# Side-chain changes in a minibinder for an SRPBCC family protein

The target is an SRPBCC family protein from Acidimicrobiales.

Target sequence: MAFRIEVADDCLTVWLSGWDRLMNGRRRLRFESSAVRRVSVDARGPLEDEVEHRALGVGTHDGAKRPGRRRVGSMIGRAVVGRQFWAVGAGPPSTRLLVLDLGLPPFARAVLEVDDVDAVAARLTATAGRS

Starting binder sequence: VSAEVFDRLNDAFDEFHDEAKDAGPAARRLLRLIDRLANEREAERFFRELRRFARRHGGPAGRAARRFDREWRRYLRAQQ

Backbone model:
Amino acid sequence: MAFRIEVADDCLTVWLSGWDRLMNGRRRLRFESSAVRRVSVDARGPLEDEVEHRALGVGTHDGAKRPGRRRVGSMIGRAVVGRQFWAVGAGPPSTRLLVLDLGLPPFARAVLEVDDVDAVAARLTATAGRS
Amino acid sequence: VSAEVFDRLNDAFDEFHDEAKDAGPAARRLLRLIDRLANEREAERFFRELRRFARRHGGPAGRAARRFDREWRRYLRAQQ
């Protein structure tokens, strides 16, 4: 896949390569644990259902991508004020995703597909909001 | 570039990536190329190879390749 997620003690880094790097105009995003307000693990289905990818500029297509498709990039939804970043491969609605509540620009929320999601969530929760 | 053009391009990529997995060695080679792109020059090379593939293949992967190339060209025009 064209994205990879690296978990360290004090940050989470999303590395982009290939098509995702080209289309997002960057090779990485870094999320400091100190900037994370809340960490949760949620099912893909409900998270995906609230996402409304509005056309910027002219015309709005029915904003949802087909369920279960890859999502790598900025998204806009109904439940979160502001932008949210998604890095999620193709998968079923039962896929368990890491959710980072960031609260502030450039992204209010990050939704990430990581290995060992419960362990990652526990590590980040232990350091979340600690400054 | 408008979100519509961007979304159509990315949908075309997703469709091609999905169809190419089981479409033989030439298609798998294209998947390796696109997974390692770093810049526009490499993208131009990829799309030259994609067009060659599309002319030679008539199944779902070929159709997806033709659509992907079409949306890429539209995206490039929108960038100007």

All structures and binding effects described here are computed, not measured.

## L9V, E15L and A38K

Together, these binder changes are predicted to be neutral, so the starting design remains the current lead. In helix 1, L9 rests against target W19 and M23, whereas the shorter valine reaches only W19. L15 gives up the glutamate's faint contact with target R69, while K38, in a loop, leans on target R21, which alanine only grazed. The gain may offset the losses.

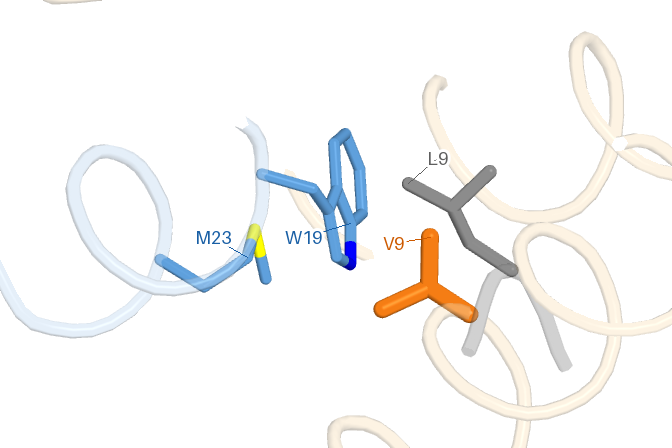
L9V beside target W19 and M23, with the old side chain gray, the new one orange and target residues blue. Only one of the repeated predictions is pictured each time, with dashes for its possible hydrogen bonds; only those that persist from model to model count as bonds in the text.

## I34Y, L37H and E40F

This variant is predicted to bind much more weakly. In the current lead, I34 in helix 2 lies against target W19 and shares a backbone hydrogen bond with it, while loop residue L37 does the same with target G18. E40 in helix 3 only brushes target L22. The variant cannot be placed reliably, but bulky rings may crowd this close approach of the backbones.

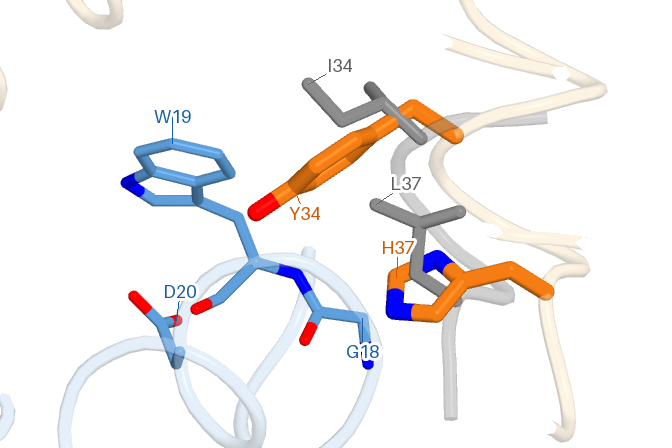
I34Y and L37H laid onto the earlier pose, with target G18, W19 and D20.

## D7E, F13I and L37F

The combination is predicted to be strongly deleterious. It lengthens binder D7, which hydrogen-bonds to target H53, removes the F13 ring from target W19, and enlarges L37 beside target G18. With no dependable model of the new complex, any of these could be responsible.

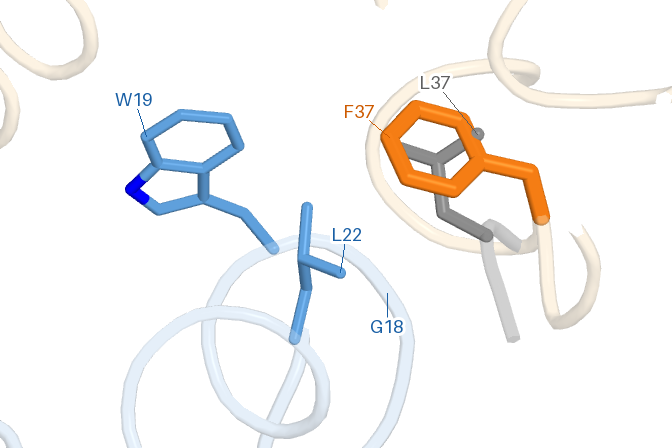
L37F laid onto the earlier pose, with target G18, W19 and L22.

## F6R, H17M and A27G

Weaker binding is predicted for this set, and its placement is uncertain. Arginine puts a charge where binder F6 meets the nonpolar target M23. Binder H17 hardly reaches target M1 and A27 has no lasting contact, although glycine there could loosen helix 2.

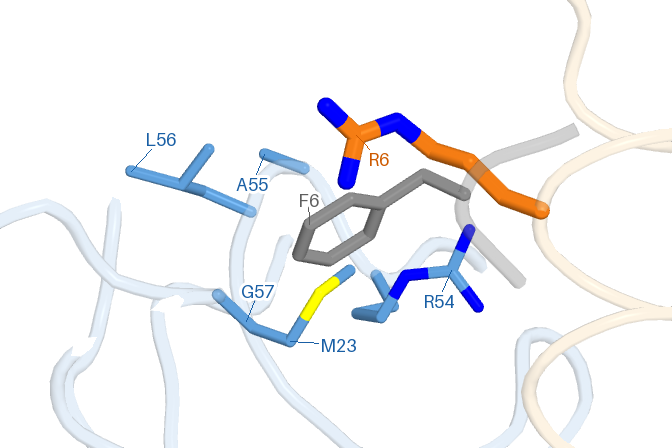
F6R with target M23, R54, A55, L56 and G57.

## D35L

On its own, D35L is predicted to be deleterious. The aspartate in binder helix 2 only skims target S17 and G18, and the variant has no trustworthy binding geometry. Such light contacts do not explain the loss, though a polar side chain may suit this edge better.

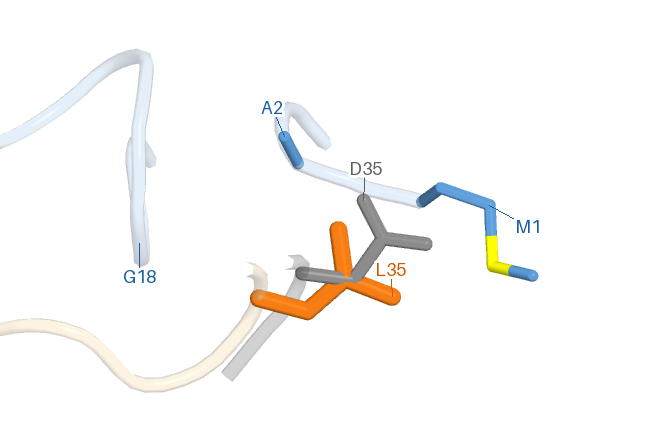
D35L with target M1, A2 and G18.

## S2Y, F13L and E15V

With these changes the binder is predicted to bind more weakly, in no well-defined orientation. Binder S2 and E15 have only glancing contacts with target L56 and R69, respectively, while F13 sits against target W19. Losing that aromatic pairing is a plausible cause, as is valine's poor fit to a helix.

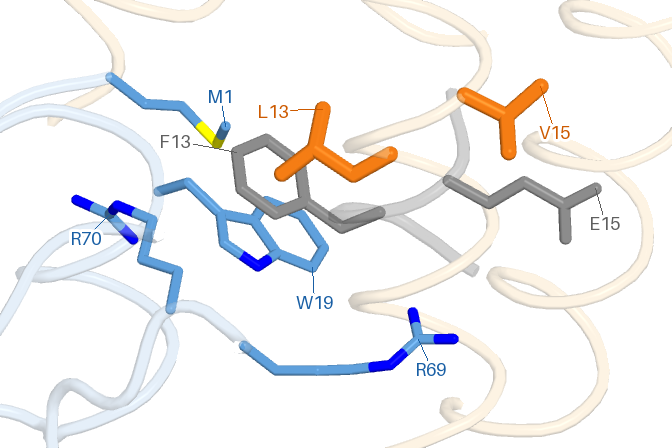
F13L and E15V with target M1, W19, R69 and R70.

## F13W, I34L and N39K

This trio is predicted to be neutral and is not kept. Binder W13 still meets target W19, and K39 grazes target L22 as the asparagine did. L34 lies against target G18 and W19 but lacks the isoleucine's backbone hydrogen bond.

The binder shifts: its D35 gains hydrogen bonds with target G18 and R21, and its A3 reaches target D62, while its L9 leaves target M23. These exchanges appear to balance.

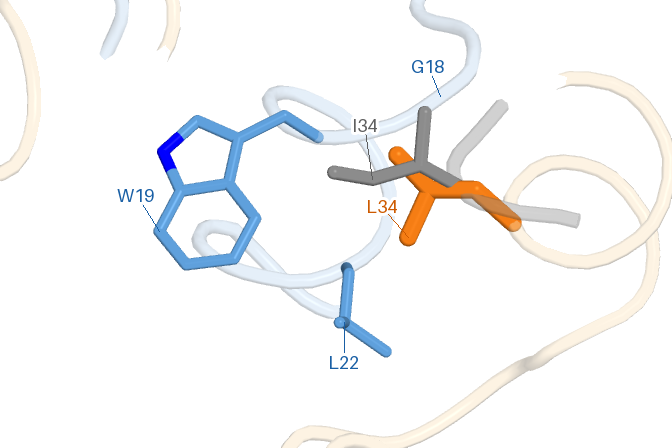
I34L with target G18, W19 and L22, the old binder laid onto the new pose.

## F6G, L9W and D35H

Binding is predicted to be far weaker here. Glycine strips away the binder side chain touching target M23, tryptophan adds bulk where L9 fits against target W19 and M23, and histidine replaces the peripheral D35. No reliable complex emerges, so a loosened helix 1 and crowding are only possible explanations.

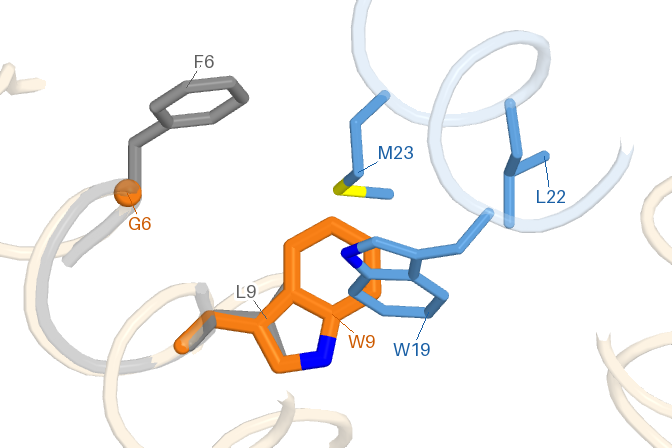
L9W and F6G laid onto the earlier pose, with target W19, L22 and M23.

## F6V

F6V is predicted to bind more tightly and becomes the current lead. Valine keeps only a trace of the ring's contact with target M23, but binder D7 now lies against target H61 and binder F13 against target M1. A compact nonpolar side chain may let helix 1 settle better along the target.

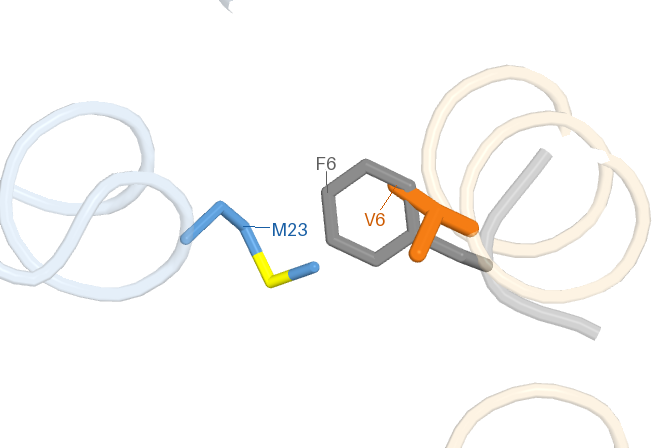
F6V beside target M23.

## E40L, E42T and F68L

These changes are predicted to be strongly beneficial and join F6V in the current lead. None adds a direct contact. In helix 3, L40 loses the glutamate's slight touch on target L22, and position 42 stays clear of the target. In helix 4, L68 only brushes target W19, which the phenylalanine pressed against.

The gains come in helix 1, where binder A3 makes a backbone hydrogen bond to target R54 and rests on target H61, and binder D7 forms a salt bridge with R54. Meanwhile, binder I34 and L37 lose their backbone hydrogen bonds, and I34 eases off target W19. The binder seems to reseat in favor of helix 1, although no single change can be credited.

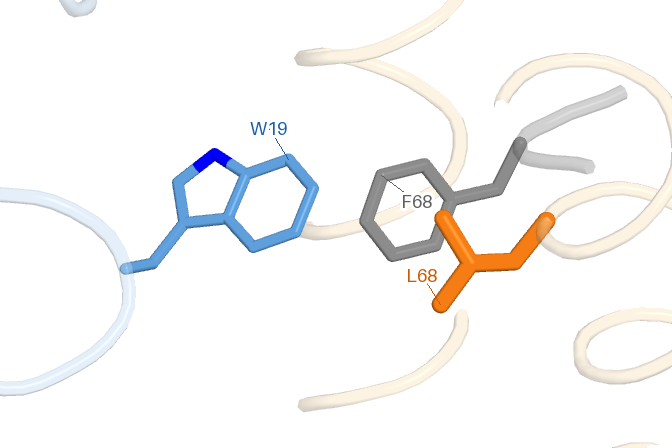
F68L beside target W19.

## H17M

This change is predicted to leave binding essentially unaltered, so the current lead stands. Binder H17 has no persistent contact, while methionine reaches target M1. Touching a chain end, which is often mobile, may be worth little.

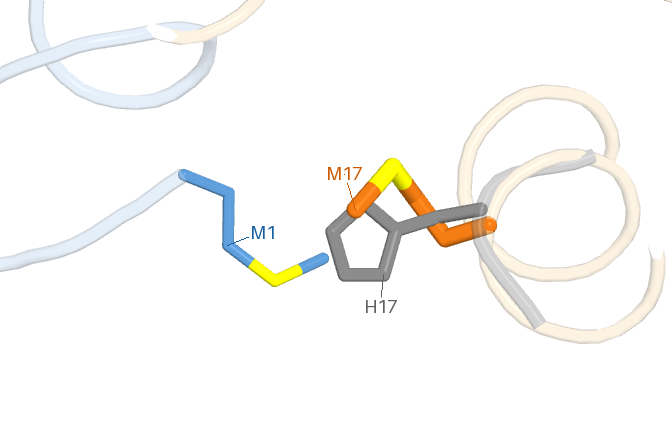
H17M beside target M1.

## D14E, H17D and L33R

The variant is predicted to be neutral and is set aside. Binder E14 preserves the aspartate's salt bridge with target R69, suggesting that either acid can serve here. Binder positions 17 and 33 make no lasting target contact before or after, which may be why they accept charges.

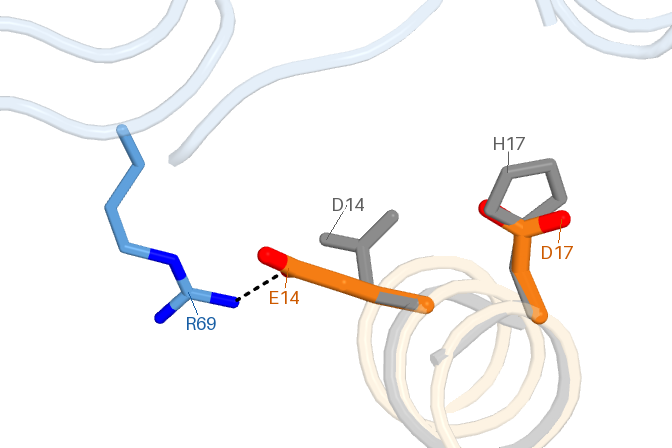
D14E and H17D with target R69.

## D7E, L37R and L68R

Much weaker binding is predicted, and the variant finds no reliable position. In the current lead, D7 pairs with target R54 and hydrogen-bonds to the backbone of target H61, a geometry that a longer acid might spoil. Binder L37 covers target G18, W19 and L22, and L68 lies at the edge of W19, so the arginines probably bring charge into nonpolar surroundings.

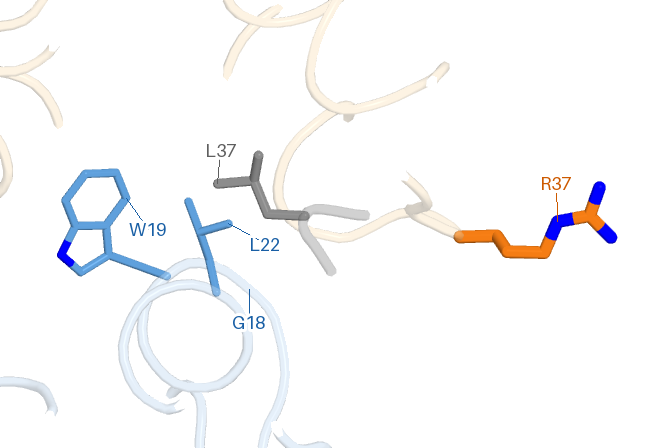
L37R laid onto the earlier pose, with target G18, W19 and L22.

## A3F, A38E and A78R

This set is predicted to be deleterious. Binder A3 sits by target R54 and H61, whereas F3 lies among target V51, E52, H53, K65, R71 and M75 as the binder moves. Binder E38 keeps the contact with target R21 and adds a salt bridge to target R27, while position 78 stays off the interface.

Binder D7 trades target R54 and H61 for R69 and R71, and binder N10 loses its hydrogen bond to the target G57 backbone. The new contacts apparently cannot replace those anchoring helix 1.

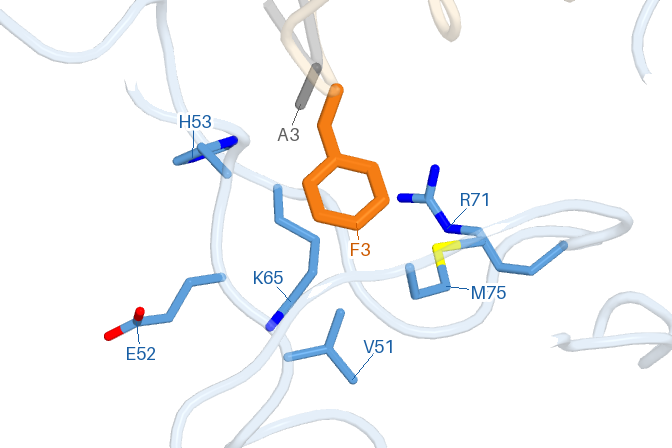
A3F with target V51, E52, H53, K65, R71 and M75, the old binder laid onto the new pose.

## I34L

Made alone, I34L is predicted to bind much more weakly. Both side chains only skim target G18 and W19, and leucine also grazes target M1. Farther away, binder A3 and D7 lose their polar links to target R54 and H61, which the local contacts do not explain. The same change was part of a neutral variant earlier, so its effect probably depends on the surrounding sequence and pose.

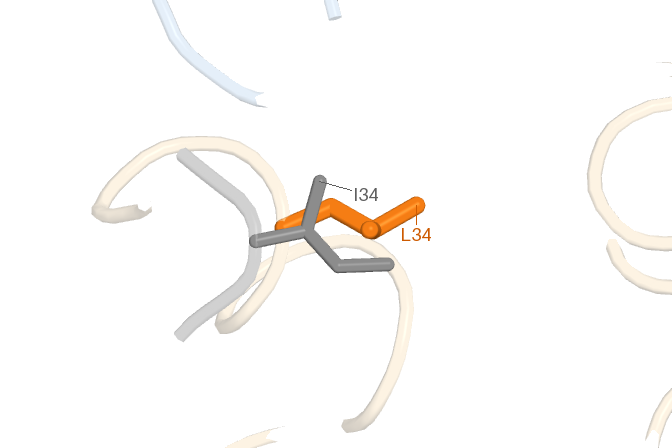
I34L, with no target residue near enough to be drawn.

## F13Y

Adding a hydroxyl to this ring is predicted to be deleterious. Binder Y13 still lies against target W19, but hydrogen bonds from binder A3, D7 and N10 to target R54, H61 and G57, respectively, disappear. Accommodating the hydroxyl may nudge helix 1 out of place.

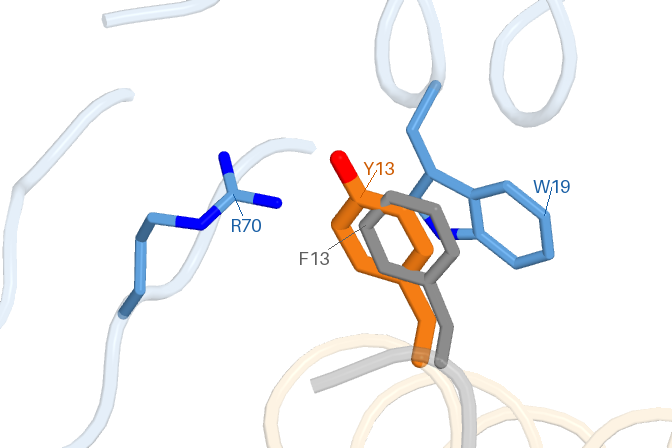
F13Y with target W19 and R70.

## V6F, F13H and D14E

This variant is predicted to bind far more weakly. Binder F6 touches target M23 as well as the R54 that valine contacts, and H13 stays against target W19. However, E14 lacks the salt bridge to target R69, and binder A3 and D7 lose their hydrogen bonds to target R54 and H61. The result fits a preference for valine at position 6, though the other changes may contribute.

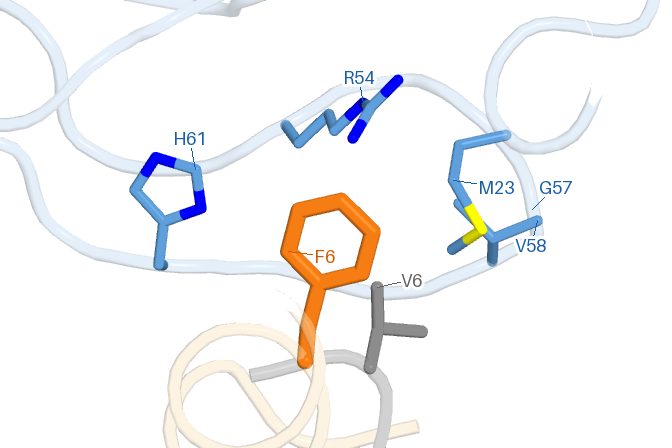
V6F with target M23, R54, G57, V58 and H61.

## L37M

L37M is predicted to be strongly deleterious. Methionine covers the same target G18, W19 and L22 as leucine. Binder D7 gains a salt bridge with target R66, while binder N10 loses its hydrogen bond to target G57. These differences hardly account for so large an effect, but leucine's branched shape may seat the loop more precisely.

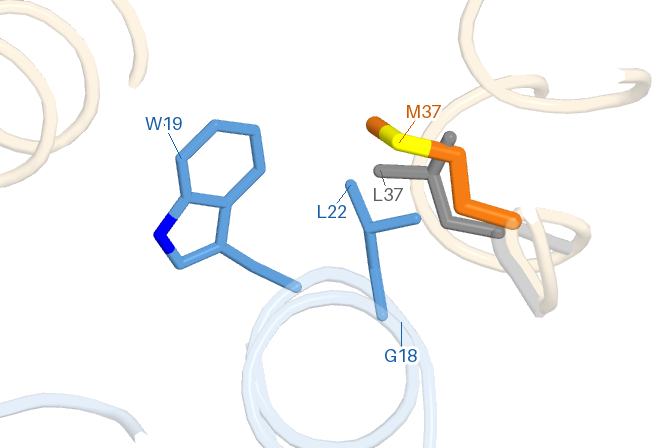
L37M with target G18, W19 and L22.

## What the predictions favor

The best design carries F6V, E40L, E42T and F68L. It is predicted to bind much more tightly than the starting design, with a confidently modelled interface.

Final binder sequence: VSAEVVDRLNDAFDEFHDEAKDAGPAARRLLRLIDRLANLRTAERFFRELRRFARRHGGPAGRAARRLDREWRRYLRAQQ

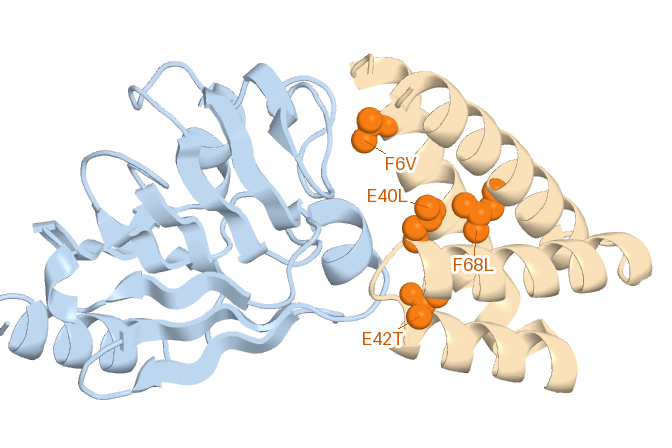
The final complex, with the target pale blue, the binder pale orange and side chains that differ from the start as orange spheres.

The predictions favor a nonpolar cradle for target W19, L22 and M23. Binder L9, F13, L37 and F47 surround W19, binder L37, A43 and W72 meet L22, and binder L9 and Y75 cover M23. Leucine is preferred at 37, where every variant with a replacement is predicted to bind far more weakly. Phenylalanine suits 13, although tryptophan is tolerated in one combination.

Along helix 1, the models favor small side chains and well-placed polar ones. Binder A3 and V6 fit beside target R54, and binder D7 links R54 to the target H61 backbone. Binder N10 hydrogen-bonds to target W19 and G57, while the acids at binder 11 and 14 pair with target R69, D11 also reaching R66.

The predictions argue against bulk at binder positions 3 and 6, tyrosine at 13 and, in the final design, leucine at 34. Above all, they favor keeping the polar network of helix 1 intact, since added contacts elsewhere repeatedly fail to make up for its disruption.